# Variants of a minibinder against a bacterial ubiquitin Mut7-C domain-containing protein

Target, a bacterial ubiquitin Mut7-C domain-containing protein: MKISFKLYATLTDYLPAEARSGNRVELDIAPSATIADVIAPYGLPMKLVHLVLVNGHYVAPEDRAARTFQEGDVLAIWPPIAGG

Starting minibinder: MIITFRELFEAVKKIAPKAIVKAMINVSEENGEIDGLIDVFYPETGNKYSIVVSLDKNLTVESLAMFDLISGDELIDYPSMEDFSLDDIKRYLR

All structures, and all effects of edits on binding, are computed rather than measured.

Variant 1. K22M+E74D is a predicted gain for binding. On binder strand 1, M22 keeps the lysine's contact with target I81 and also reaches A82. On strand 5, the shorter D74 retains a hydrogen bond to target H57, packs against it and bonds to the Y58 backbone. Elsewhere, binder E29 and E30 form backbone hydrogen bonds with target S21, while binder E33 loses its salt bridge to target K6. Neither edit can be credited alone here. The variant becomes the parent, the running best on which edits are made.

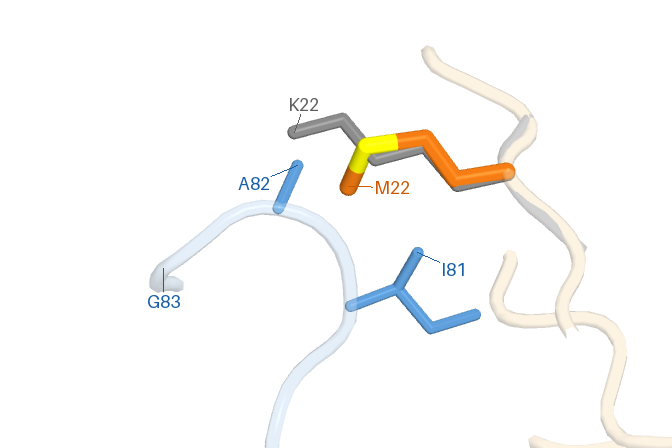
K22M beside target I81, A82 and G83, with the old side chain gray, the new one orange and target residues blue. In every panel, a dashed line is a polar contact in that particular model; the discussion ignores those that don't recur across predictions.

Variant 2. When F67Q is put into the binder, predicted affinity falls. On strand 4, F67 lies against target L53, G56 and Y58, whereas glutamine reaches only Y58. A polar amide probably covers this largely nonpolar patch less well, and a new salt bridge from binder E33 to target R24 does not compensate. The parent is kept.

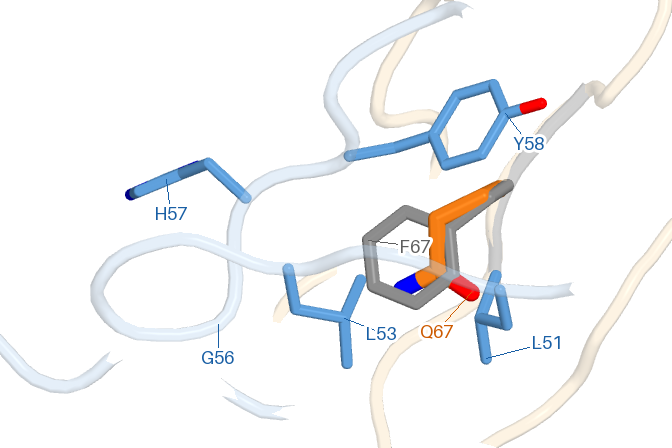
F67Q with target L53, G56, H57 and Y58.

Variant 3. In the presence of M24F+S50F, modelled binding appears greatly diminished. In the parent, M24 on strand 1 rests on target W78 and I81, and S50 on strand 3 meets target L51. The variant cannot be placed reliably on the target. Rigid rings may crowd these sites, but either edit could be responsible, and neither is retained.

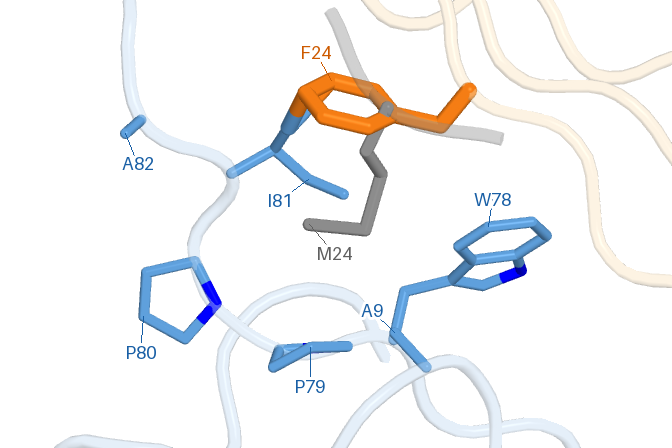
M24F near target A9, W78 and I81.

Variant 4. The outcome for E30L+L37R: much worse predicted binding. In its loop, L30 preserves the backbone bond to target S21 and the contact with G22, and adds packing on S21. On strand 2, R37 still touches target W78 and I81 and adds a bond to the P79 backbone. Binder E33 regains target K6, but binder D39 loses its hydrogen bond to target H50. That loss, or a charge placed against nonpolar side chains, may be the cost, although the edits are not separated. Both are dropped.

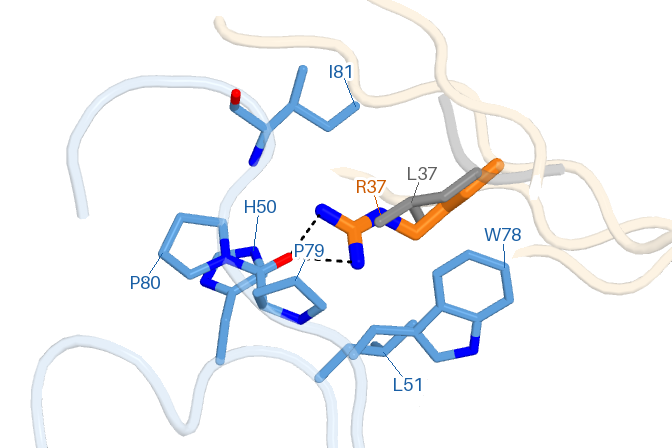
L37R among target H50, W78, P79 and I81.

Variant 5. G36L is a large predicted loss for binding. G36, on strand 2, only grazes target W78, and the leucine variant has no dependable bound arrangement. So slight a contact does not explain the result; a side chain here may disturb the binder's own packing or displace the strand. Glycine stays.

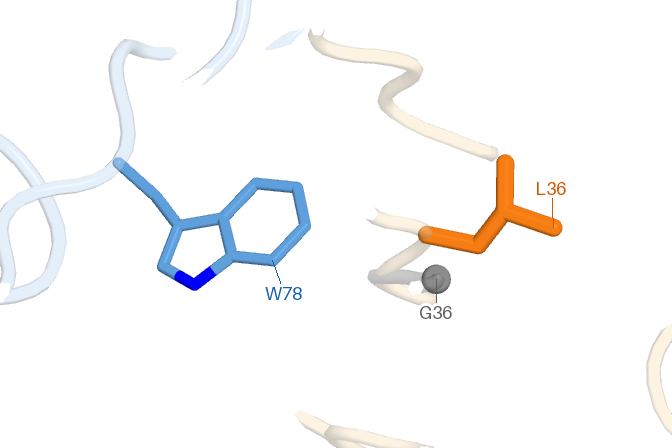
G36L near target W78, with the variant laid onto the parent's pose.

Variant 6. With E29T+D74N in the binder, predicted affinity rises. Loop residue T29 keeps the backbone pairing with target S21 and adds a hydrogen bond to that backbone, as does binder S28. The neutral N74 gives up the hydrogen bond to target H57 but packs on both H57 and Y58, still bonding to the Y58 backbone. Binder E33 bridges to target K6 again, and binder F67 leaves target G56. Short polar side chains plausibly suit these accessible backbone groups, though each edit's share is unresolved. This variant becomes the parent.

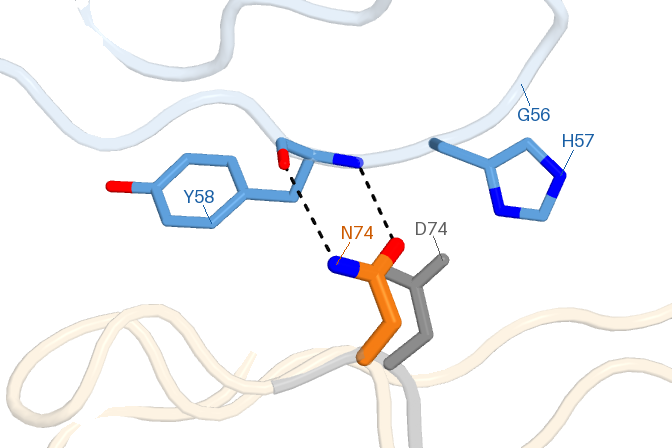
D74N beside target G56, H57 and Y58.

Variant 7. With G36L+L37F present, computed binding appears sharply reduced. The parent's L37 sits against target W78 and I81, but no reliable complex emerges for the variant. Because G36L alone has a similar effect in variant 5, little can be inferred about phenylalanine at position 37. The parent stands.

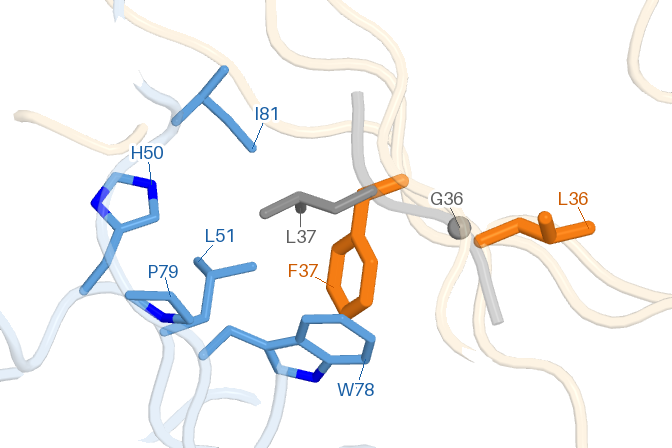
G36L+L37F with target H50, L51, W78, P79 and I81.

Variant 8. In brief, for T29A: no expected change in binding. Alanine keeps the backbone pairing with target S21 and packs against it, while the additional bonds from binder T29 and S28 to the S21 backbone disappear. These bonds therefore seem dispensable, and the loop may rely more on its main chain here. T29 is retained.

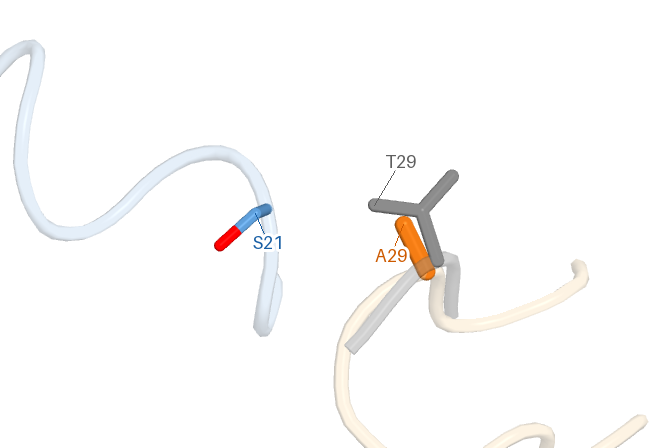
T29A beside target S21.

Variant 9. D68E is predicted to be neutral for binding. Either acid at this strand 4 position makes only marginal contact with target Y58, so lengthening the side chain at the same charge probably alters little. The parent keeps D68.

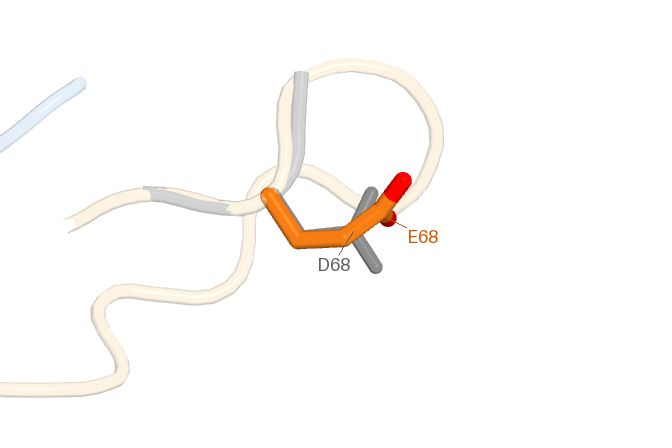
D68E, with no target residue close enough to be drawn.

Variant 10. When D39H+L69W is introduced, predicted affinity falls steeply. In the parent, D39 on strand 2 hydrogen-bonds to target H50 and touches I81, while loop residue L69 leans on target Y58. The variant's placement is too uncertain to assign contacts. Loss of the carboxylate, the bulk of tryptophan or both could be responsible, and neither edit is carried forward.

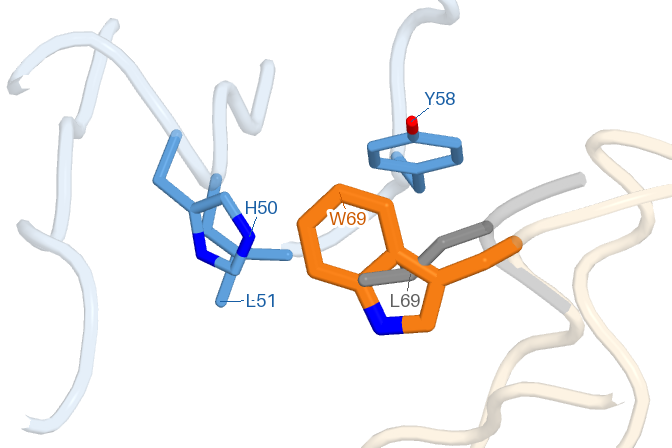
L69W near target H50, L51 and Y58.

Variant 11. In the presence of N31Y, modelled binding appears enhanced. The loop asparagine has no consistent target contact, whereas tyrosine lies against target G22 and R24. Binder S28 now hydrogen-bonds to target N23 and the G22 backbone, and binder E30 gains a bond to target S21. A flat aromatic ring suits the surfaces offered by glycine and arginine, and may steady the surrounding loop. This variant becomes the parent.

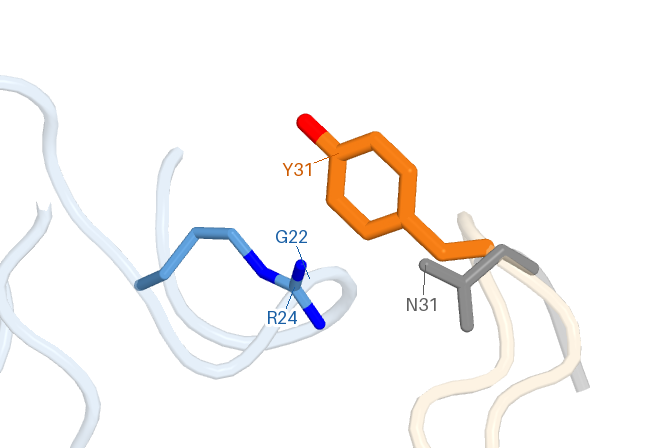
N31Y beside target G22 and R24.

Variant 12. The summary for M22K: likely no change in predicted binding. In this parent M22 contacts only target I81, and lysine does the same, presumably through its aliphatic stem. This hints that E74D mattered more in variant 1, although the background has since changed. M22 remains.

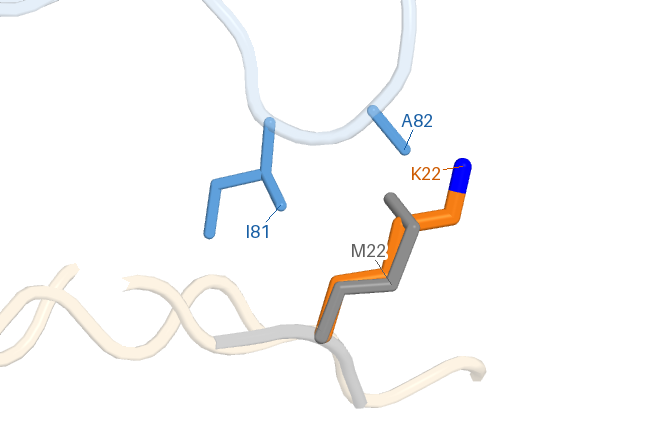
M22K beside target I81 and A82.

Variant 13. L69V makes no appreciable difference to predicted binding. The smaller loop residue exchanges contact with target Y58 for contact with H50. Binder D39 also packs on target H50, binder S50 hydrogen-bonds to it, and binder V52 reaches target W78. These additions may offset the lost contact. The parent is unchanged.

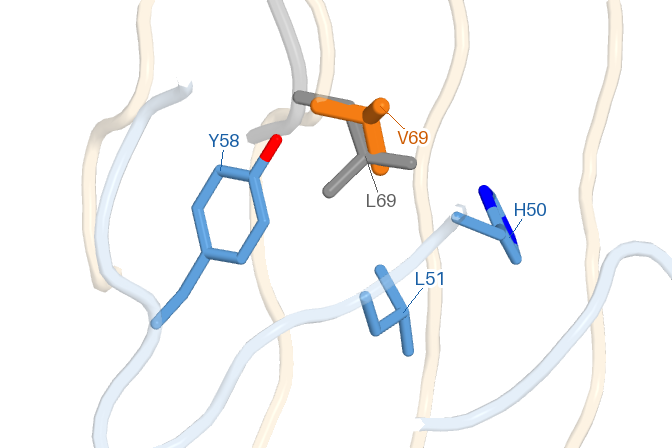
L69V with target H50, L51 and Y58.

Variant 14. With G36D+L37S in the binder, predicted affinity drops greatly, and no trustworthy bound structure is obtained. Serine would remove most of the nonpolar surface that L37 presents to target W78 and I81, while aspartate adds bulk and charge where leucine is already poorly tolerated. Either could account for the result, and both are discarded.

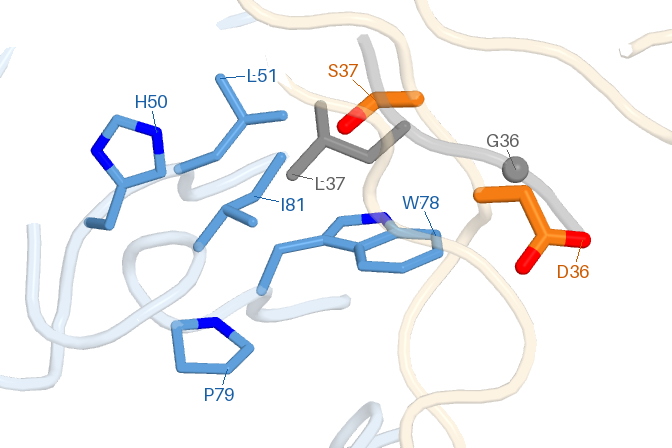
G36D+L37S near target L51, W78 and I81, with the variant laid onto the parent's pose.

Variant 15. With A23L+S28R present, computed binding appears strongly diminished. Both sites lie on strand 1, where residue 23 scarcely reaches target I81 before or after the edit. R28 packs on target Y8 and N23, but forfeits serine's hydrogen bonds to G22 and N23 and brings a positive charge close to target K6 and R24. Repulsion and lost bonds are a plausible cause, though an effect of L23 on the binder's fold is not excluded. The parent is kept.

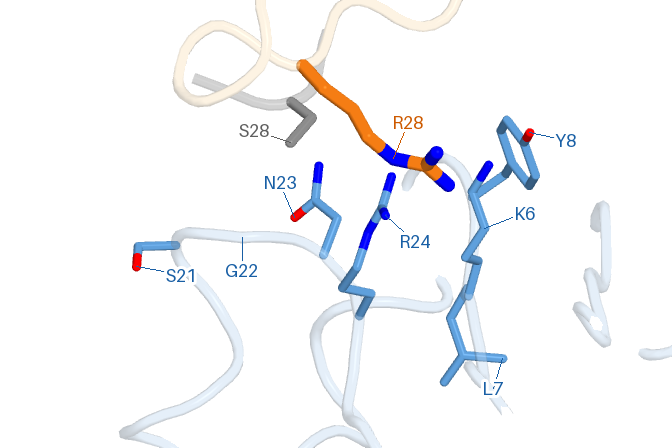
S28R among target K6, Y8, G22, N23 and R24.

Variant 16. The outcome for F67V: likely worse binding, as predicted. F67 spans target L53, H57 and Y58, while valine touches only Y58, as glutamine does in variant 2. Nonpolar character alone thus seems insufficient without the ring's reach. F67 is retained.

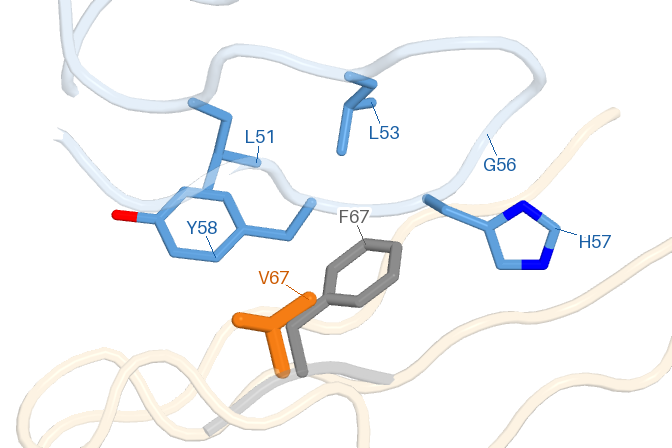
F67V with target L53, G56, H57 and Y58.

The best design overall is variant 11, which carries K22M+E29T+N31Y+E74N relative to the start. It is predicted to bind far better than the starting design, and its interface is modelled with confidence.

Final sequence: MIITFRELFEAVKKIAPKAIVMAMINVSTEYGEIDGLIDVFYPETGNKYSIVVSLDKNLTVESLAMFDLISGDNLIDYPSMEDFSLDDIKRYLR

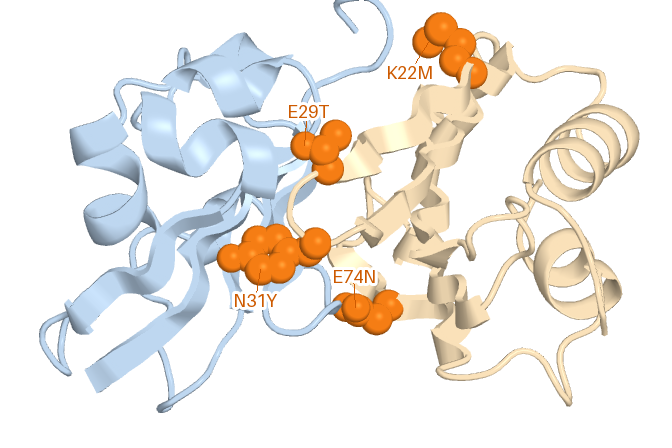
The whole final complex, with the target pale blue, the binder pale orange and side chains that differ from the start as orange spheres.

The predictions favor a binder that covers target W78 and I81 with nonpolar side chains, here M24 and L37, with glycine at position 36 and D39 bonding to target H50. Of these, only G36 is tested alone. They also favor a ring at binder position 67 spanning target L53 and Y58, and a short polar residue at 74 that reaches the Y58 backbone. Against target S21 to R24, the preferred arrangement combines binder Y31, a small hydrogen-bonding residue at 28 and backbone pairing at 29 and 30, with binder E33 meeting target K6 and R24.

Binder positions 22, 29, 68 and 69 tolerate the modest single edits tried. The predictions argue against leucine at 36 and against trading the F67 ring for a smaller side chain. Less certainly, since the evidence comes from paired edits, they disfavor positive charge near target K6 and R24, charged or small polar residues at binder position 37, replacement of D39, and large rings at 24, 50 or 69.